Minibinder variants against a Staphylococcus CRM domain-containing protein

Target, the CRM domain-containing protein from Staphylococcus: MLTGKQNRYLRSLAHNIDPIFQIGKAGINDNMIAQIDDTLENRELIKIHVLQNNFDDKNELASTLSDATKSEVVQVIGSMIVIYRESVDNKEITLP

Starting binder: ESEEEREEEAQVEELAETLLRQYLDRGGLPPKLLQAQLESNALDPAAIARFEARVNELIRRAQ

Predicted starting complex, target first:
């Protein structure tokens, strides 16, 4: 669980990153969850673009990803989802 | 001109650019990552062929 201060810090970091995953019209699949899980271990903070041809609720998509990858939802804004998980072996982000 | 074709072409280009970013970040493009993104986007075979050609060209030019 992120504090309000921690969440604001992560949002400021997320401003400068580009999305590295897309959720298209077929939605989230198990392989995508596995790849997101692996990427979180390396990057801790990632941005995911939900394409306009996906009509699912973006907050529900974020919850699905968060639950499946044991990550925290940092931000859901526009068509972007930002999630965070502290890395075991590659920690780079120090939360306030 | 088909609006669907324009949307699909834009989708192909954006996906290729996203995977280029993954390639540059990871030093490679794992097959399972490619598969996950293709499955989510539900591209038809012709669109997949265009996507693969485009991402390979972007990678080649980035070297």
């Amino acid at each position: 669980m992120l504090t309000g201060k921690q969440n604001r810090y992560l949002r400021s970091l997320a401003h400068n990153i580009d999305p590295i995953f897309q959720i298209g019209k077929a939605g989230i699949n198990d392989n995508m969850i596995a790849q997101i899980d692996d990427t979180l271990e390396n990057r801790e903070l990632i941005k995911i673009h939900v394409l306009q041809n996906n009509f699912d609720d973006k907050n529900e998509l974020a919850s699905t990803l968060s639950d499946a990858t044991k990550s925290e939802v940092v931000q859901v804004i526009g068509s972007m989802i930002v999630i965070y998980r502290e890395s075991v072996d590659n920690k780079e982000i120090t939360l306030p | 001109e088909s609006e669907e074709e324009r949307e699909e072409e834009a989708q192909v280009e954006e996906l290729a650019e996203t995977l280029l970013r993954q390639y540059l970040d990871r030093g490679g493009l794992p097959p399972k990552l490619l598969q996950a993104q293709l499955e989510s986007n539900a591209l038809d075979p012709a669109a997949i062929a265009r996507f693969e050609a485009r991402v390979n060209e972007l990678i080649r030019r980035a070297q």

All structures and binding effects described here are predicted by computation, and none has been measured.

Step 1. Binder lysine 32, in the second helix, is swapped to alanine. The lysine only grazes target Asn31 and Gln35. The variant ranks far higher than the starting design and becomes the parent, the design on which further swaps are made. Ala32 brushes the same residues just as lightly, so the contacts do not explain the gain. One possibility is that alanine, which strongly favors helices, steadies this stretch of the binder.

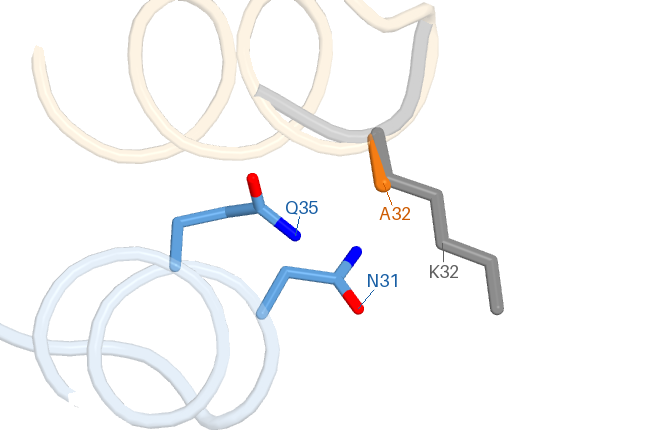
Binder lysine 32 to alanine beside target Asn31 and Gln35, with the old side chain in gray, the new one in orange and target residues in blue. The close-ups each come from a single predicted structure, whose polar contacts are dashed; the text counts only contacts that most of the models share.

Step 2. Binder arginine 26 goes to serine, and alanine 36 to tyrosine. In the parent, Arg26 on the first helix hydrogen bonds to target Thr39, while Ala36 on the second rests against target Asn31 and Met32 and bonds through its backbone to target Asn29. The pair is predicted to diminish binding greatly and is dropped. The variant cannot be placed reliably on the target. Tyrosine may be too large for the alanine's site and serine too short to reach the threonine, but their effects cannot be separated.

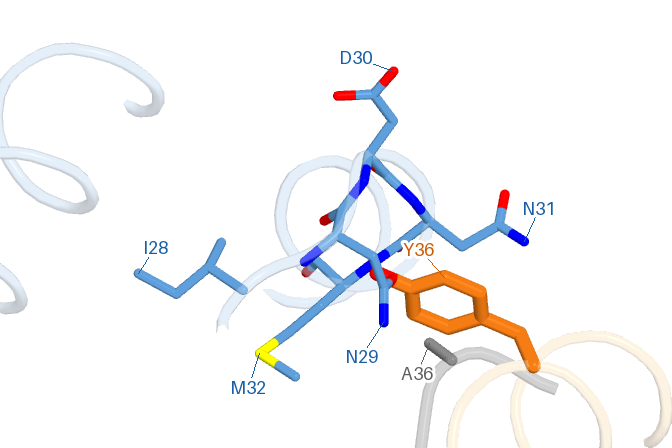
Binder alanine 36 to tyrosine, overlaid on the parent's pose, with target Asn29, Asn31 and Met32.

Step 3. The swap is binder glutamine 35 to tyrosine, at a second-helix position in only glancing contact with target Asn31. This is a far poorer predicted binder, and the parent stays. No dependable bound arrangement emerges. So light an original contact does little to explain the loss, although a rigid ring might be hard to accommodate at the edge of the interface.

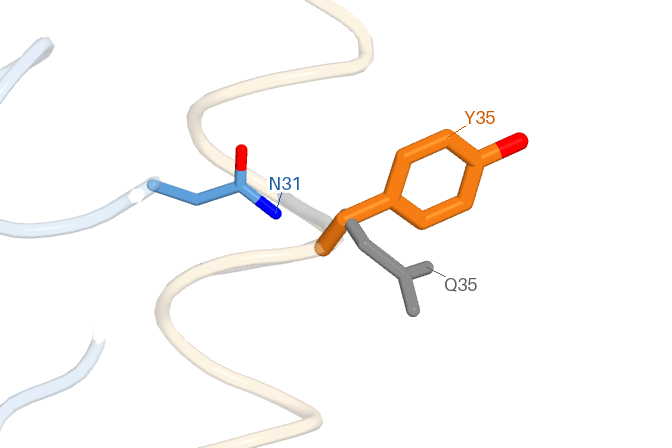
Binder glutamine 35 to tyrosine near target Asn31.

Step 4. Binder leucine 15 changes to serine, along with alanine 42 to isoleucine. Leu15, in the first helix, lies against target Gln22, and Ala42, in the loop after the second helix, meets target Lys25. The result is far inferior by the score, so neither swap is kept. Its position on the target is uncertain. Serine plausibly gives up the leucine's packing and some helix stability, while isoleucine may crowd the target loop; either could be responsible.

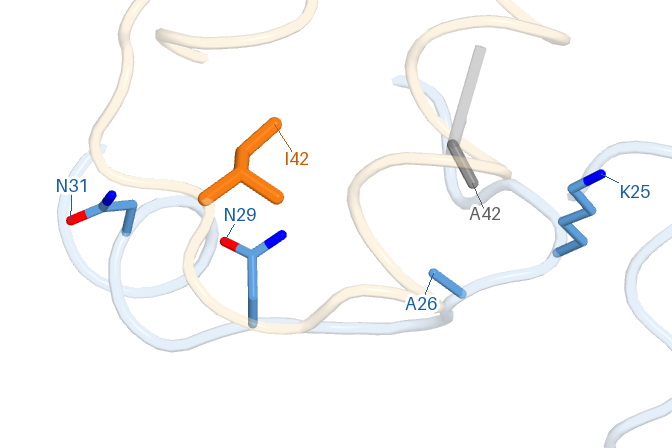
Binder alanine 42 to isoleucine, superimposed on the parent's pose, with target Lys25, Ala26, Asn29 and Asn31.

Step 5. Binder arginine 21 and leucine 33 both change to tryptophan. Arg21, in the first helix, touches target Asp18 and hydrogen bonds to the backbone of target Pro19. Leu33, in the second, sits against target Phe21 and Gln35. The variant ranks far below the parent and is set aside. The prediction settles on no clear complex. Losing the arginine's bond and its positive charge near an aspartate could hurt, as could forcing a broad ring into the leucine's space.

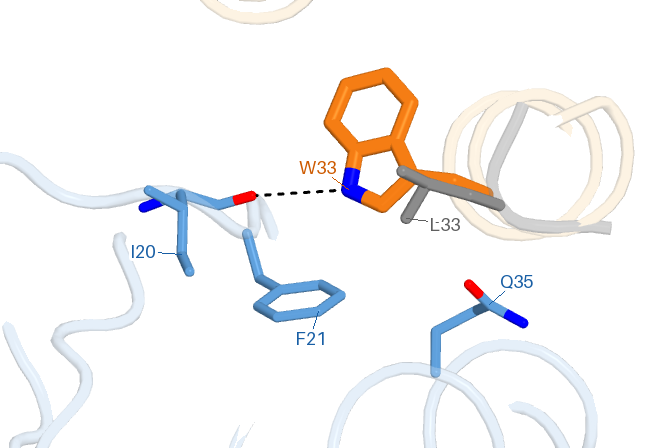
Binder leucine 33 to tryptophan with target Ile20, Phe21 and Gln35.

Step 6. This step combines binder leucine 15 to asparagine with arginine 21 to isoleucine. The leucine contacts target Gln22, and the arginine reaches target Asp18 and the Pro19 backbone. Together the swaps are predicted to diminish binding sharply, and the parent is retained. The new contacts cannot be read with confidence. Isoleucine has no side-chain hydrogen bond donor, and both replacements favor helices less than the originals, so the first helix may lose both grip and stability.

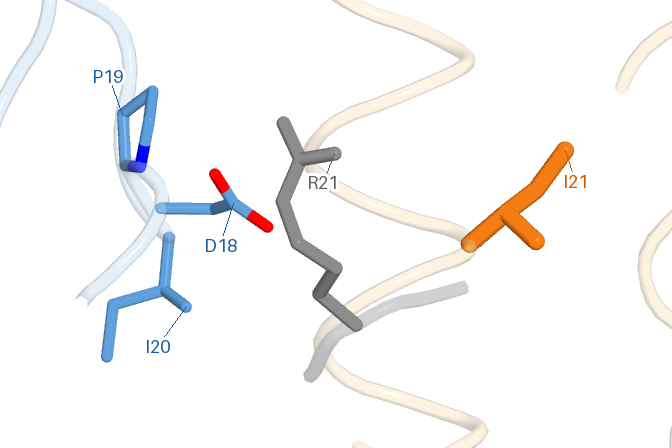
Binder arginine 21 to isoleucine, laid over the parent's pose, with target Asp18, Pro19 and Ile20.

Step 7. Binder serine 40, near the end of the second helix, is swapped to isoleucine. Its hydroxyl hydrogen bonds to the backbone of target Gly24 and Gly27, and its own backbone bonds with that of target Lys25 and Ala26. The swap yields a much poorer predicted binder and is discarded. No trustworthy binding mode is found. The target loop probably needs a small polar group here, and isoleucine both removes the hydroxyl and adds branched bulk where the backbones come together.

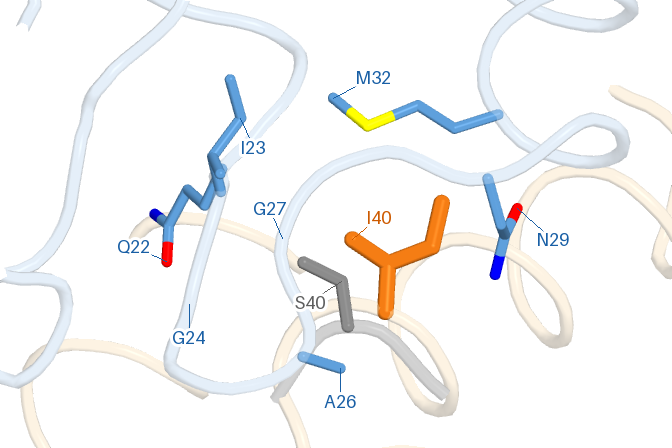
Binder serine 40 to isoleucine among target residues including Gly24, Ala26, Gly27 and Asn29.

Step 8. Binder arginine 21 goes to tyrosine, and alanine 32 to asparagine. Arg21 engages target Asp18 and the Pro19 backbone, whereas Ala32 just skims target Asn31 and Gln35. By the score the variant is far inferior, and the parent stands. Tyr21 lies against target Ile20 and Arg43 and hydrogen bonds to the latter, while Asn32 keeps the same faint contacts. Elsewhere, binder Glu14 gains a hydrogen bond to target Gln22, but binder Thr18 loses its bond to that residue and its packing with target Phe21, and binder Asp25 no longer presses against target Arg43. The tyrosine's new contacts may come at the expense of how the first helix is seated, though asparagine could also weaken the second helix.

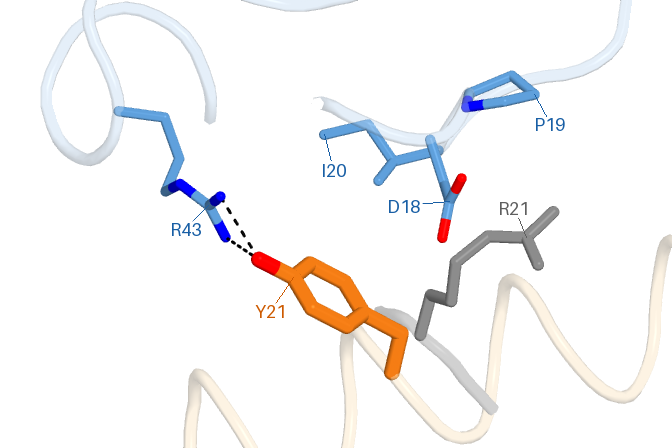
Binder arginine 21 to tyrosine with target Asp18, Pro19, Ile20 and Arg43.

Step 9. Binder alanine 36 changes to threonine. The alanine nestles against target Asn31 and Met32, with its backbone bonded to target Asn29. This variant ranks far lower and is not carried forward. It has no well-defined placement on the target. The site seems too tight for even a modestly larger, branched side chain, an inference that also fits the tyrosine in step 2. Threonine's weaker preference for helices may contribute.

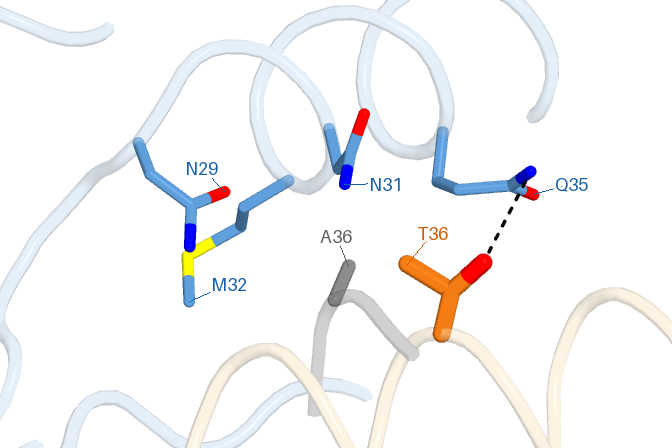
Binder alanine 36 to threonine with target Asn29, Asn31, Met32 and Gln35.

Step 10. The swaps are binder leucine 15 to glutamate and arginine 26 to asparagine. Leu15 leans on target Gln22, and Arg26 donates a hydrogen bond to target Thr39. The combination is predicted to diminish binding severely, leaving the parent in place. The modelled complex is too uncertain to show contacts. A charge may be poorly tolerated where the leucine packs, and asparagine may fall short of the threonine, but neither swap is tested alone.

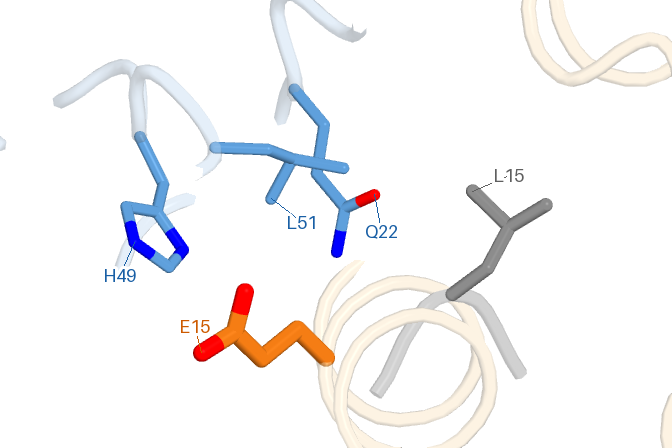
Binder leucine 15 to glutamate, placed on the parent's pose, with target Gln22, His49 and Leu51.

Step 11. Binder asparagine 41, which ends the second helix and hydrogen bonds to target Gln22, is swapped to tyrosine. The variant is a far poorer predicted binder than the parent and is dropped. Tyr41 rests on target Gln22 and Leu51 without making the hydrogen bond. Along the first helix, binder Leu15, Thr18 and Arg21 lose their packing with target Gln22, Phe21 and Asp18, respectively. The ring may act as a wedge, making contacts of its own while lifting the neighboring helix.

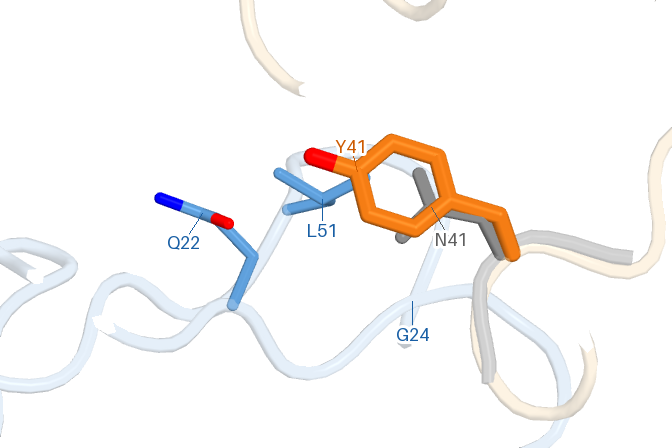
Binder asparagine 41 to tyrosine with target Gln22, Gly24 and Leu51.

Step 12. Binder glutamate 14 goes to threonine, and serine 40 to asparagine. Glu14, in the first helix, hydrogen bonds to target His49 and, through its backbone, to target Gln22. Ser40 bonds to the target backbone from Gly24 to Gly27. The pair ranks far lower, and both swaps are left behind. No convincing bound structure results. Considered with step 7, this suggests that position 40 must be small as well as polar, although the threonine may share the blame.

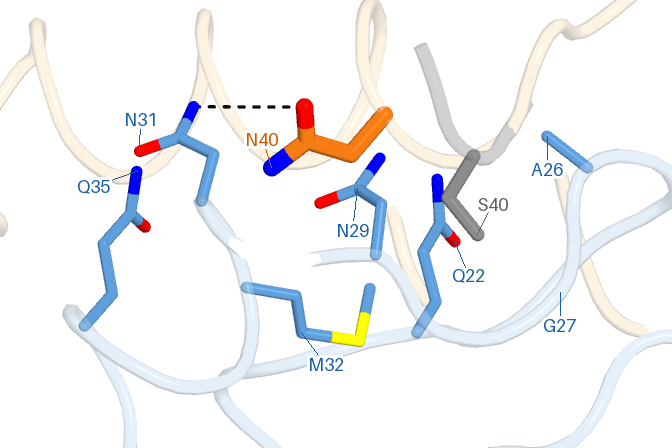
Binder serine 40 to asparagine among target residues including Ala26, Gly27, Asn29 and Met32.

Step 13. Binder glutamine 11, a first-helix residue lying against target Leu51, changes to glycine. The swap is predicted to diminish binding by a wide margin, so the parent is unchanged. Where this variant would sit is unresolved. Glycine removes the side chain that covers the leucine and tends to loosen helices, and either effect could account for the loss.

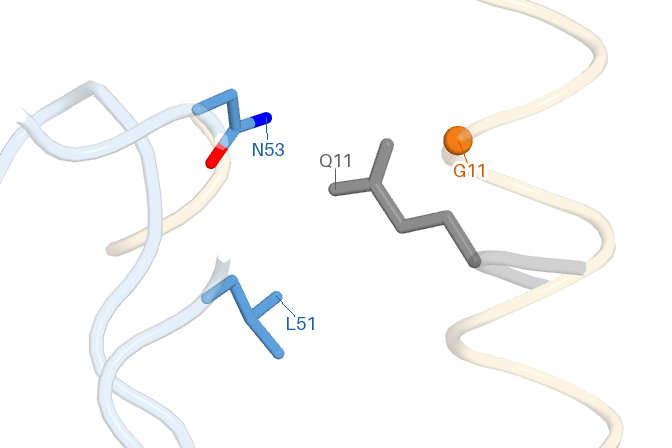
Binder glutamine 11 to glycine near target Leu51 and Asn53.

Step 14. Binder leucine 15 goes to glutamate, this time with leucine 33 to phenylalanine. Leu15 meets target Gln22, and Leu33 meets target Phe21 and Gln35. The variant is far inferior by the score and is not kept. Its docking is unreliable. Phenylalanine preserves hydrophobic character but may have an unsuitable shape. Since Glu15 also appears in the low-ranking variant of step 10, the loss cannot be pinned on the ring.

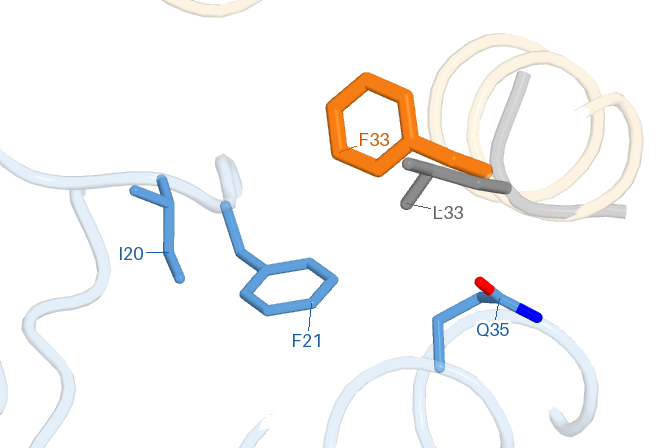
Binder leucine 33 to phenylalanine with target Ile20, Phe21 and Gln35.

Step 15. Binder glutamate 14 changes to serine, and leucine 19 to methionine, both in the first helix. Glu14 bonds to target His49 by its side chain and to target Gln22 by its backbone, while Leu19 has no persistent contact with the target. The variant ranks higher and becomes the parent. Ser14 keeps the backbone bond, and its side chain bonds to target Gln22 in place of His49. Met19 likewise makes no lasting contact. A short hydroxyl may secure the target glutamine better, but methionine could also help the binder's own packing, so the gain belongs to the pair.

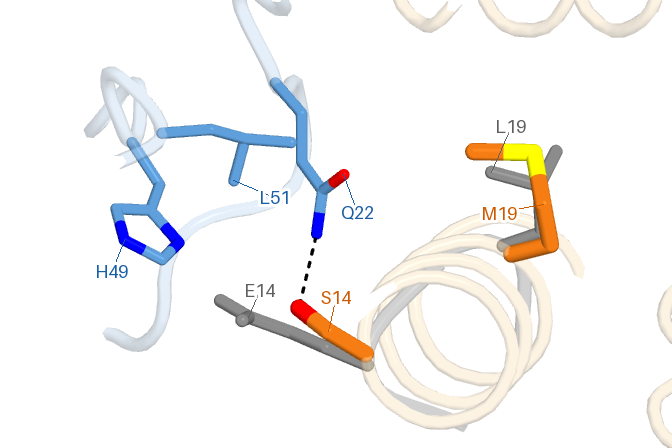
Binder glutamate 14 to serine and leucine 19 to methionine, with target Gln22, His49 and Leu51.

Step 16. Binder glutamate 1 goes to methionine, and glycine 28 to serine. Both are loop residues, one at the start of the chain and one between the first and second helices, and neither consistently touches the target. The pair is predicted to boost binding over the step 15 parent and is kept. The new residues also lack stable target contacts, so the interface does not explain the gain. An effect on the binder's own conformation is possible.

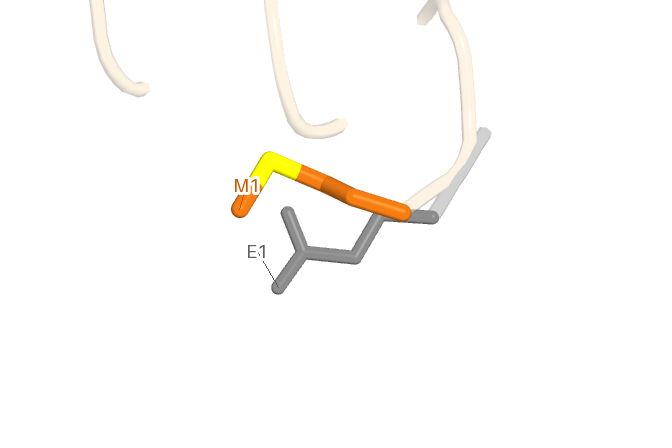
Binder glutamate 1 to methionine, with no target residue near enough to be drawn.

The best design overall is that of step 16, a far better predicted binder than the start, with a confidently modelled interface. It carries Met1, Ser14, Met19, Ser28 and Ala32.

Final binder: MSEEEREEEAQVESLAETMLRQYLDRGSLPPALLQAQLESNALDPAAIARFEARVNELIRRAQ

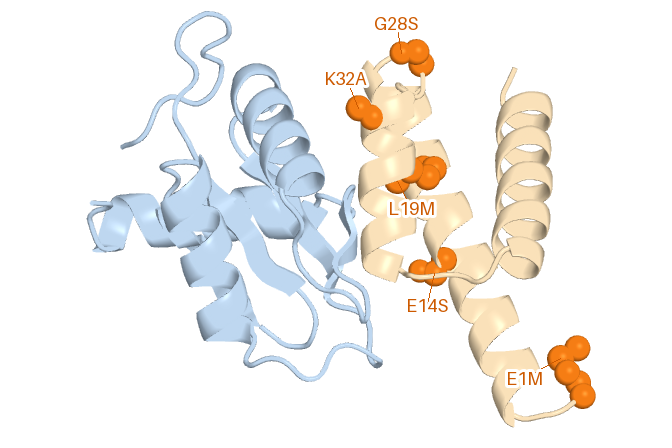
The whole final complex, with the target in pale blue, the binder in pale orange and side chains that differ from the start as orange spheres.

The predictions favor a binder whose first helix follows the target strand around Phe21 and Gln22. Target Gln22 is the hub, making hydrogen bonds with binder Ser14, Thr18 and Asn41, bonding through its backbone to binder Gln37, and supporting binder Leu15. Compact polar side chains and a leucine suit this patch. Longer side chains serve the flanks: binder Gln11 covers target Leu51, binder Arg21 and Gln22 bond to the backbone of target Pro19 and Ile20, binder Asp25 forms a salt bridge with target Arg43, and binder Arg26 reaches target Thr39. Binder positions 18, 22, 25 and 37 are never varied, so their roles rest on modelled contacts alone.

On the second helix, the predictions favor small residues where the target comes close. Binder Ser40 bonds to the target loop from Gly24 to Gly27, binder Ala36 fits against target Asn31 and Met32, and binder Ala32 makes a backbone hydrogen bond to target Asn31 in the final model. Binder Leu33 supplies aliphatic packing against target Phe21. Single swaps argue against branched bulk at binder positions 36 and 40, tyrosine at 35 or 41, glycine at 11 and a return to lysine at 32. Keeping binder Leu15, Arg21, Arg26, Leu33 and Ala42 is also prudent, though that evidence comes only from paired swaps. The predictions disfavor gaining an aromatic contact at the cost of existing packing along the first helix.